# Side chains at the interface of a minibinder and a NadR/Ttd14 protein

The target is a bacterial NadR/Ttd14 AAA domain-containing protein.

Target sequence: MENLNFYILTGGPGSGKSTVLNLLFSMGYPVVPEVGRKIIQEQVSIKGNALPWGDTCRYAELMLLQSVLDFGKFASLNIPRFFDRGIPDTLGYCRFARIPVRKKLESAVRNYRYNPVVFVFPPWETIYTRDSERKQSFQEARDTCRTIREVYEENGYRTVAVPFLPPEERAVWILNYLNLPSVCASRLY

Starting binder sequence: GDDDDEELYRYMLREIRKQTEKFEDPELRERAAAFLFQIAKEFGFKNEDEFEGMLELIENANVESFGRFLFFGFNPVDYDDYERYKR

The predicted pose of the binder on its target:
Amino acid sequence: MENLNFYILTGGPGSGKSTVLNLLFSMGYPVVPEVGRKIIQEQVSIKGNALPWGDTCRYAELMLLQSVLDFGKFASLNIPRFFDRGIPDTLGYCRFARIPVRKKLESAVRNYRYNPVVFVFPPWETIYTRDSERKQSFQEARDTCRTIREVYEENGYRTVAVPFLPPEERAVWILNYLNLPSVCASRLY
Amino acid sequence: GDDDDEELYRYMLREIRKQTEKFEDPELRERAAAFLFQIAKEFGFKNEDEFEGMLELIENANVESFGRFLFFGFNPVDYDDYERYKR
Repeated sequence: MENLNFYILTGGPGSGKSTVLNLLFSMGYPVVPEVGRKIIQEQVSIKGNALPWGDTCRYAELMLLQSVLDFGKFASLNIPRFFDRGIPDTLGYCRFARIPVRKKLESAVRNYRYNPVVFVFPPWETIYTRDSERKQSFQEARDTCRTIREVYEENGYRTVAVPFLPPEERAVWILNYLNLPSVCASRLY
Repeated sequence: GDDDDEELYRYMLREIRKQTEKFEDPELRERAAAFLFQIAKEFGFKNEDEFEGMLELIENANVESFGRFLFFGFNPVDYDDYERYKR
């Protein structure tokens, strides 16, 4: 199953990704939120242990399940749609967190295909360099970004780093890269 | 209303920060507290018992697993909001 209108935005912590996704939404582009937060809220409500600080294998399985459901939910719509991370990010998470990667996850990465262009939001060094206690965190943010890029590249995606610009300019930069208008009105014309 | 929510959020954050003191890395401690605070606000607990239930899930948390999740960056954290209520 493939949808070339599905554009992934990914990246590690402190990258400004969600601000840009909110701007793309305000410009008229639908956005699919990342799945991890919803799963945590559901597990807390039922006192379940499928949590990133508990049963991490089960947490990853629920992330995959929800991501596949989200892919299928929008698969029939042929409009540009931005995803706050994709199925390969779950694989990256498992690799980074040393969670066993199940065959079901590997198969899903192969079988559910987004647009080959993936936008990566690198960590901002200036946030991390003014405090010596933050240098280890910046290195981990860089390692996370490298893991994400490796997972996508190994699975046939081309990663594109989003330049360090103000959020509005980052959103426009992404749209220009894709030859998409700054206001999504194509469906109405 | 909104004034009542501010006192509630300050209380919630104080209790969350007590739970995250087990994290020895100061930046991980702050990230964990900010993330859990944002979850608690979005969850919209109906009563103190539901919030205490969340704190119990954190009490026995695997610190290393949570640290790996936080540094992987699945969720943006509103640190300005966190700093507002931290004081």

Every structure and outcome here is computed, and none has been confirmed by experiment.

## The nonpolar contacts

Trial 1. With F to E at position 69, is the binder predicted to hold the target more tightly or more loosely than the starting design does?

Prediction: Far more loosely. In the binder's helix 4, F69 nestles among the target's I40, P52, Y59 and Y93. Glutamate yields no reliable bound arrangement, plausibly because a charge is costly to bury in such nonpolar surroundings. The starting design remains the parent sequence, the best so far, which changes only when a replacement improves on it.

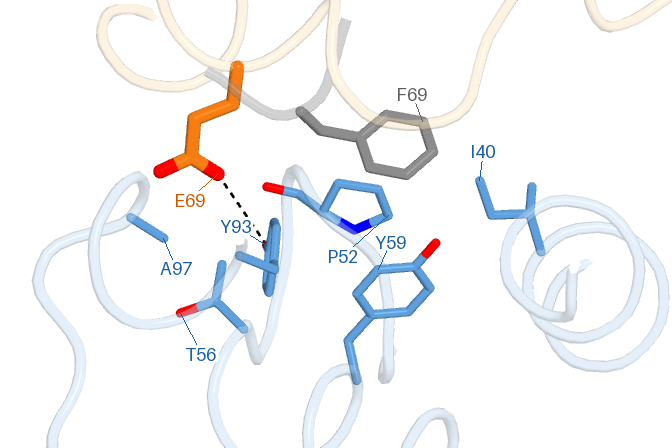
F to E at position 69, with the old side chain gray, the new one orange, and target residues including I40, P52, Y59 and Y93 blue. In every panel, a dashed line is a polar contact in that particular model; the text follows the consensus of the predictions, so the two can differ.

Trial 2. Would F to D at position 74 be expected to cost the binder some grip?

Prediction: No, its grip stays about the same. The loop phenylalanine rests against the target's M63, R85 and Y93, whereas aspartate hydrogen-bonds to target S15 and the K17 backbone. The binder's G73 and N75 lose hydrogen bonds, so gains and losses may cancel.

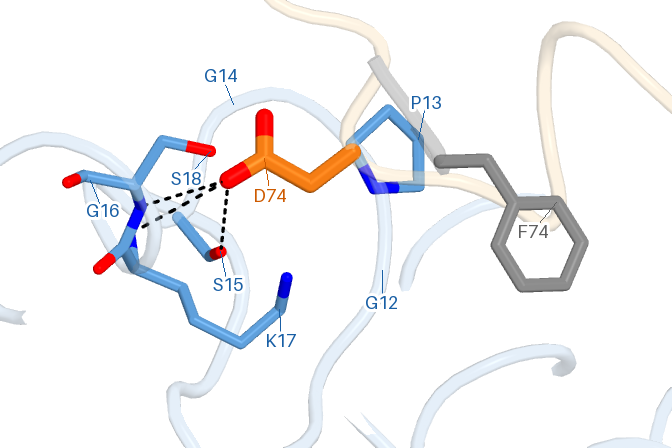
F to D at position 74 near target S15, K17 and S18, with the old binder overlaid on the new pose.

Trial 3. How does L to M at position 57 alter modelled recognition of the target?

Prediction: Recognition is essentially unchanged. Both side chains reach from helix 3 to the target's V44, K47 and L51, although a backbone hydrogen bond to target W53 disappears. Flexible, nonpolar methionine seems a fair substitute for leucine.

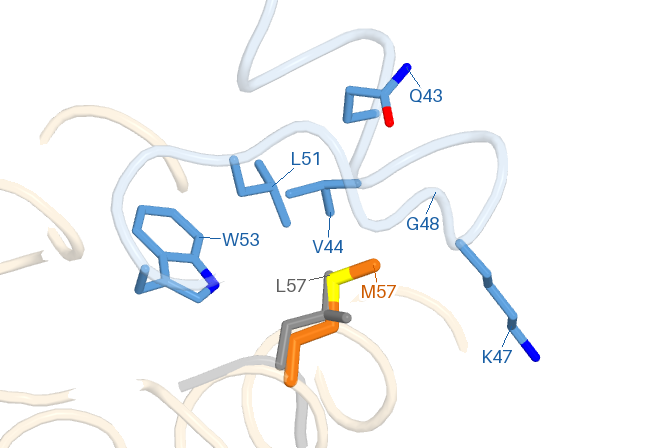
L to M at position 57, with target V44, K47, L51 and W53.

Trial 4. True or false: F to I at position 35 changes predicted binding very little.

Prediction: False; binding deteriorates sharply. F35, in the binder's helix 2, leans on target I40, while isoleucine makes no lasting contact with the target. The shorter, branched side chain probably cannot span the gap.

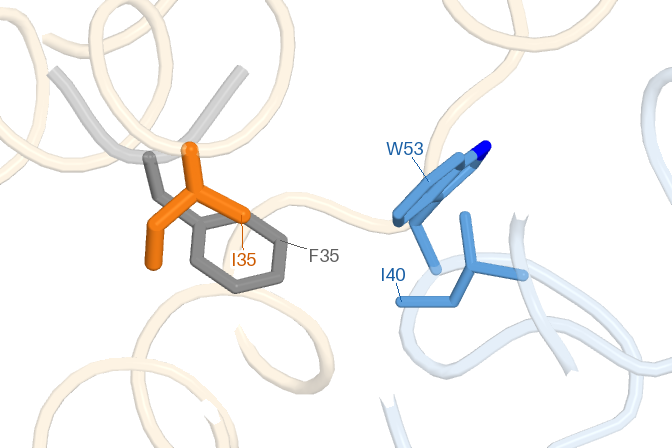
F to I at position 35, with target I40 and W53.

Trial 5. Does F to L at position 69 make the modelled complex tighter or looser?

Prediction: Much looser. Like glutamate, leucine leaves the binder without a dependable placement. Being nonpolar is apparently not enough: the pocket lined by target Y59 and Y93 seems to need the size and flat shape of the ring.

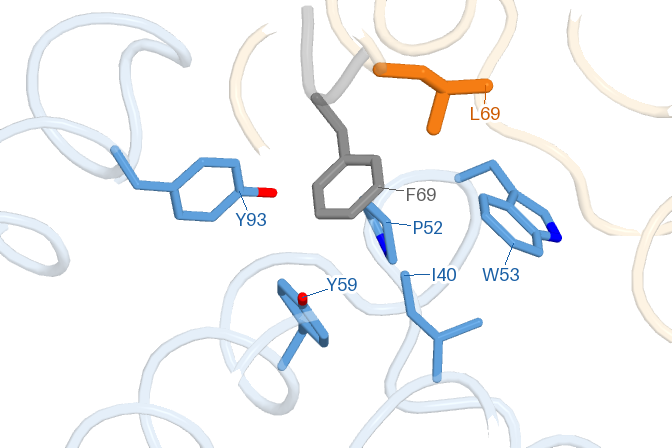
F to L at position 69, with target I40, P52, Y59 and Y93.

## The loops and their neighbouring helices

Trial 6. Would P to F at position 76 loosen the predicted grip?

Prediction: No, it holds about as well. Either residue hydrogen-bonds to target R37 through its backbone, which may explain why the side chain matters little, even though some contacts elsewhere slip away.

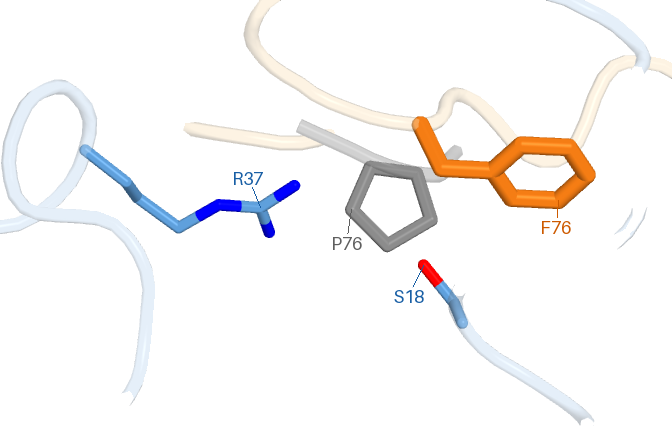
P to F at position 76, with target S18 and R37.

Trial 7. What does S to K at position 65 do to computed recognition?

Prediction: It leaves recognition much as it is. Serine only grazes the target's P52 and T56. Lysine lies against T56 and hydrogen-bonds to the target's G54 backbone, but contacts lost by binder I39 and N75 may offset this.

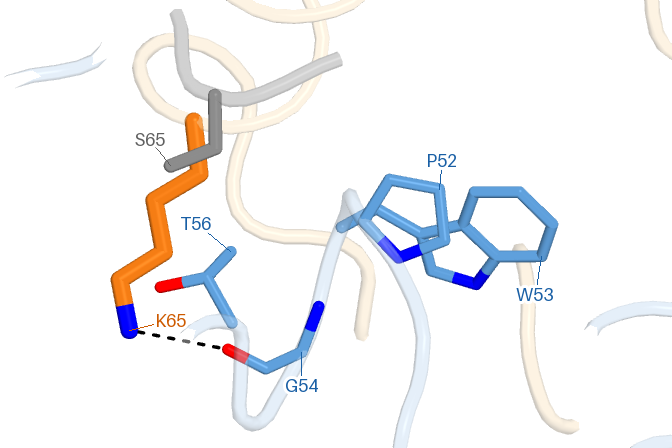
S to K at position 65, with target P52, G54 and T56.

Trial 8. True or false: L to Y at position 57 has little effect on expected binding.

Prediction: False; binding weakens. Tyrosine hydrogen-bonds to the backbone of target K47 and G48 and touches W53, but gives up leucine's contact with V44 and the backbone bond to W53. Methionine also loses that bond and is tolerated, so the ring's bulk or the missing V44 contact is the likelier cause.

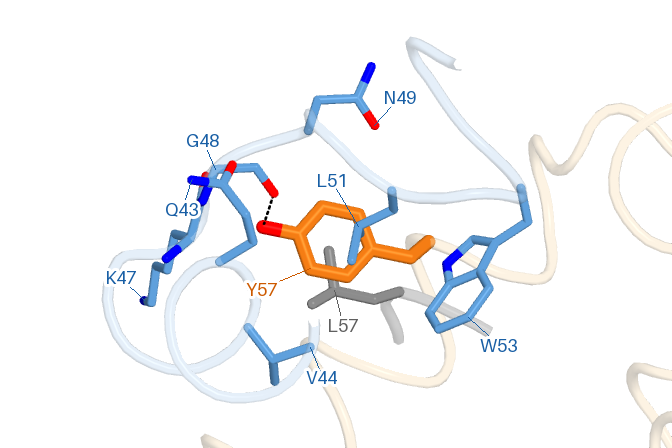
L to Y at position 57, with target V44, K47, G48, L51 and W53.

Trial 9. With S to Q at position 65, is binding predicted to be tighter or looser?

Prediction: Neither; it is about the same. Glutamine reaches further than serine, meeting target T56 and hydrogen-bonding to the A97 backbone. As with lysine, the new bond may only repay the cost of displacing water.

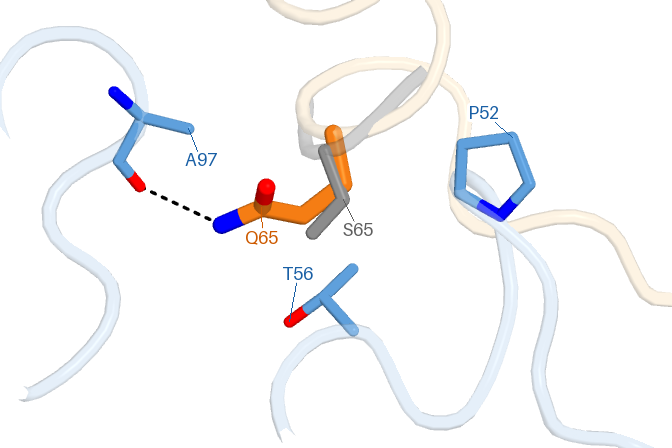
S to Q at position 65, with target P52, T56 and A97.

Trial 10. Would the modelled binder lose grip with P to H at position 26?

Prediction: No, its grip hardly changes. Neither residue keeps in steady touch with the target, so this spot in helix 2 probably contributes little.

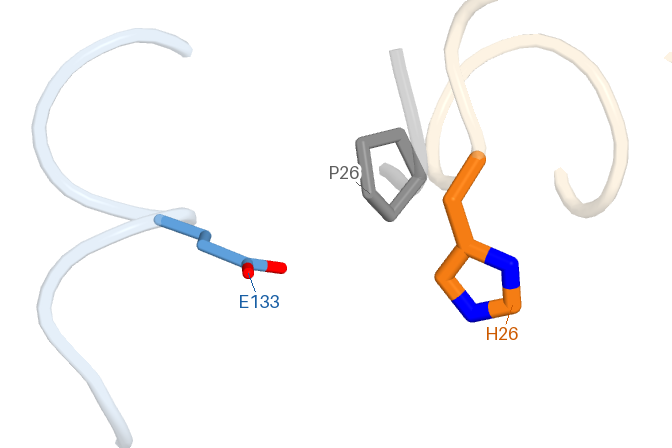
P to H at position 26, with target E133.

Trial 11. How does N to D at position 62 affect predicted recognition?

Prediction: Recognition stays about level. This loop position pairs with target W53 through a backbone-to-backbone hydrogen bond, which aspartate preserves.

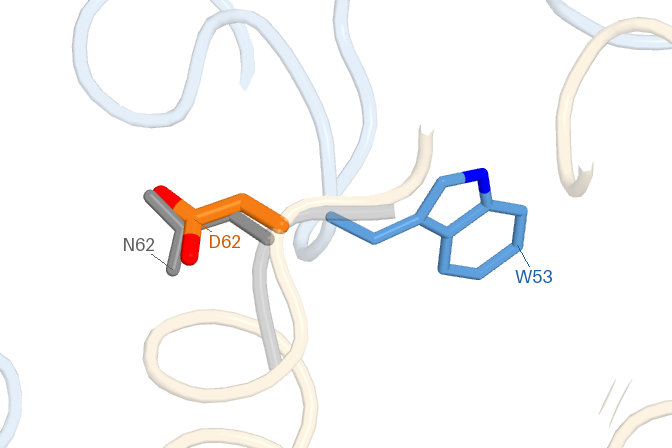
N to D at position 62, with target W53.

Trial 12. True or false: A to V at position 61 barely changes computed binding.

Prediction: False; binding worsens. Both residues touch target W53. Elsewhere, binder E64 gains a salt bridge to target R98, while binder I39 and E42 lose their packing against target I40 and R37. Valine's extra bulk may nudge the binder out of place.

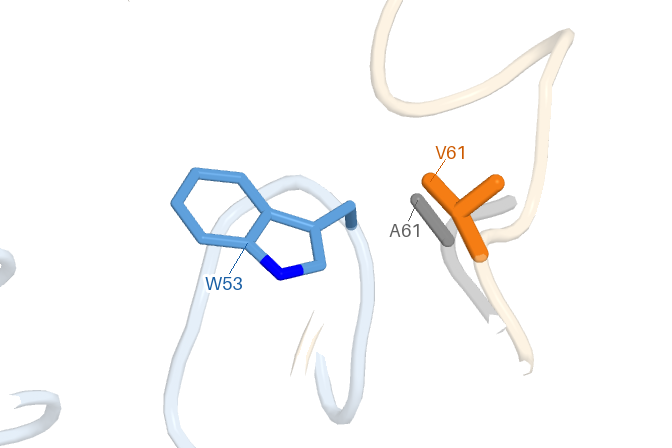
A to V at position 61, with target W53.

## Helix 2, helix 4 and the loop beyond

Trial 13. Is F to W at position 71 expected to bind more tightly or more loosely than the parent sequence?

Prediction: More tightly. Tryptophan keeps phenylalanine's contacts with target F96 and E140 and its backbone hydrogen bond to T144, and also reaches S137. Binder R68 gains a salt bridge to target E140. The larger ring probably covers this surface more fully, and W71 joins the parent sequence.

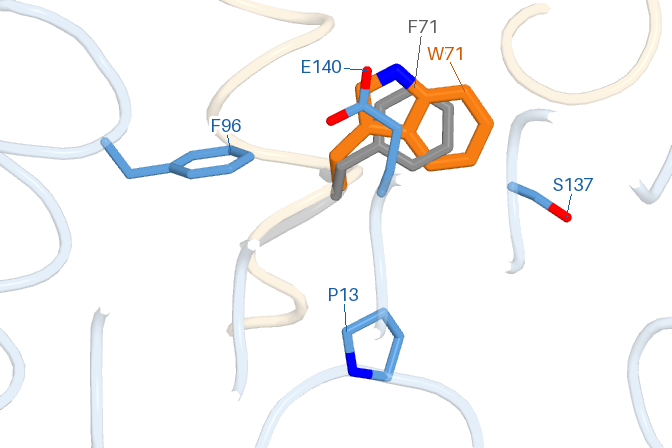
F to W at position 71, with target F96, S137 and E140.

Trial 14. Would F to M at position 43 weaken the modelled grip?

Prediction: No, the grip tightens greatly. Phenylalanine meets the target's Q41 and S45, and methionine adds V44 on the same helix, although binder G73 loses its backbone bond to target R85. A flexible chain may follow this helical surface better than a rigid ring. M43 is carried forward alongside W71.

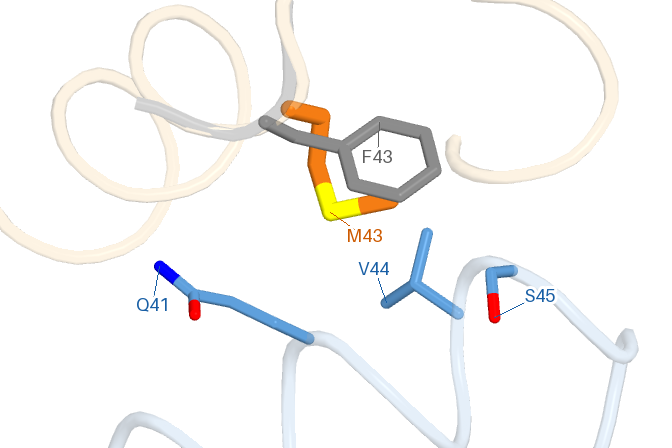
F to M at position 43, with target Q41, V44 and S45.

Trial 15. How does F to R at position 66 change predicted recognition?

Prediction: Recognition becomes far worse. Phenylalanine sits against target W53, whereas arginine finds no stable partner, and binder R68 loses its bonds to target F96 and E140. A charged side chain is probably poor cover for the tryptophan ring.

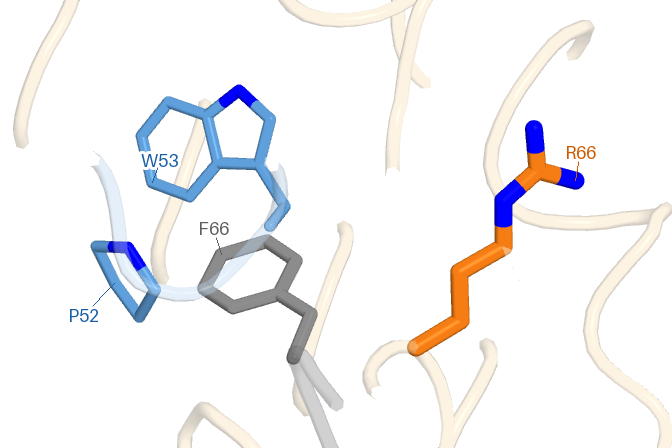
F to R at position 66, with target P52 and W53.

Trial 16. True or false: in the parent sequence carrying M43 and W71, F to D at position 74 changes predicted binding very little.

Prediction: False; binding improves. Phenylalanine's contacts with target E34, M63, R85 and Y93 give way to a salt bridge with K17 and a hydrogen bond to S18. The same replacement is neutral in trial 2, where no such salt bridge forms, so the updated parent sequence may position aspartate better for charge pairing. D74 is kept.

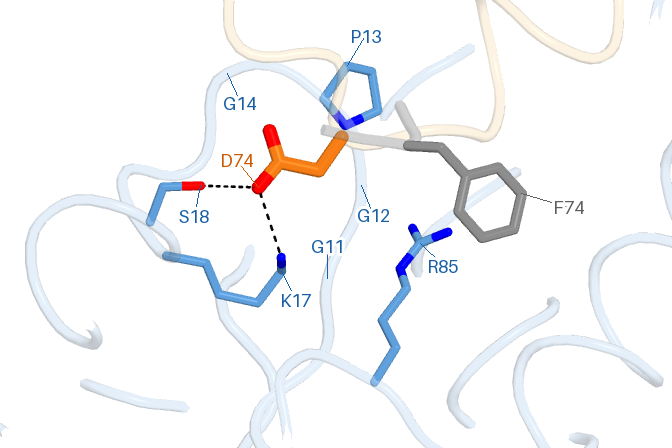
F to D at position 74, with target K17, S18 and R85.

Trial 17. Does L to F at position 36 make computed binding tighter or looser?

Prediction: Neither; it binds about as well. Both side chains lie against target W53, and binder I39 regains its contact with target I40 without clear benefit. Leucine stays.

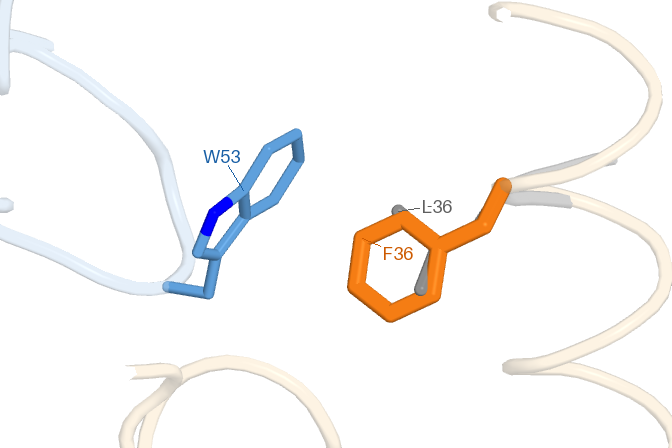
L to F at position 36, with target W53.

## The whole interface

The best design combines F to M at position 43, F to W at position 71 and F to D at position 74. It is predicted to bind far better than the starting design.

Final binder sequence: GDDDDEELYRYMLREIRKQTEKFEDPELRERAAAFLFQIAKEMGFKNEDEFEGMLELIENANVESFGRFLWFGDNPVDYDDYERYKR

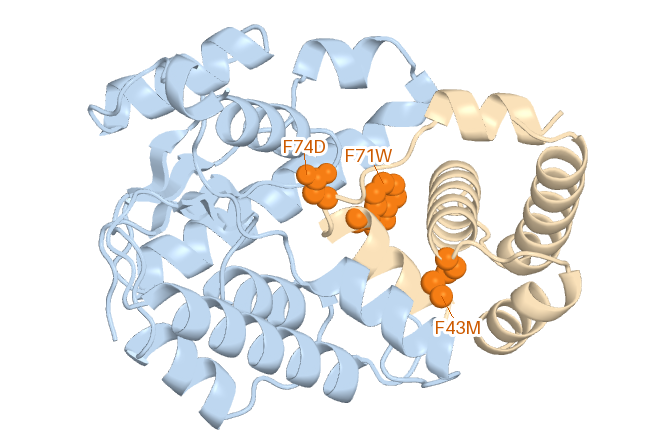
The final complex, with the target pale blue, the binder pale orange and the side chains that differ from the start as orange spheres.

The predictions favor a binder with an aromatic core: F69 in the pocket formed by target I40, P52, Y59 and Y93, F35 against target I40, and F66 against target W53. Binder F72 is also well surrounded, though no trial tests it. Around this core, they favor tryptophan at 71, flexible methionine at 43 and, with those two present, aspartate at 74 to pair with target K17. Position 61 does better with small alanine, and position 57 with leucine or methionine.

Binder positions 26, 36, 62, 65 and 76 accept the replacements tried with no predicted gain, even when a hydrogen bond is added. What the predictions disfavor is removing the rings at 35, 66 or 69, or adding bulk with tyrosine at 57 or valine at 61.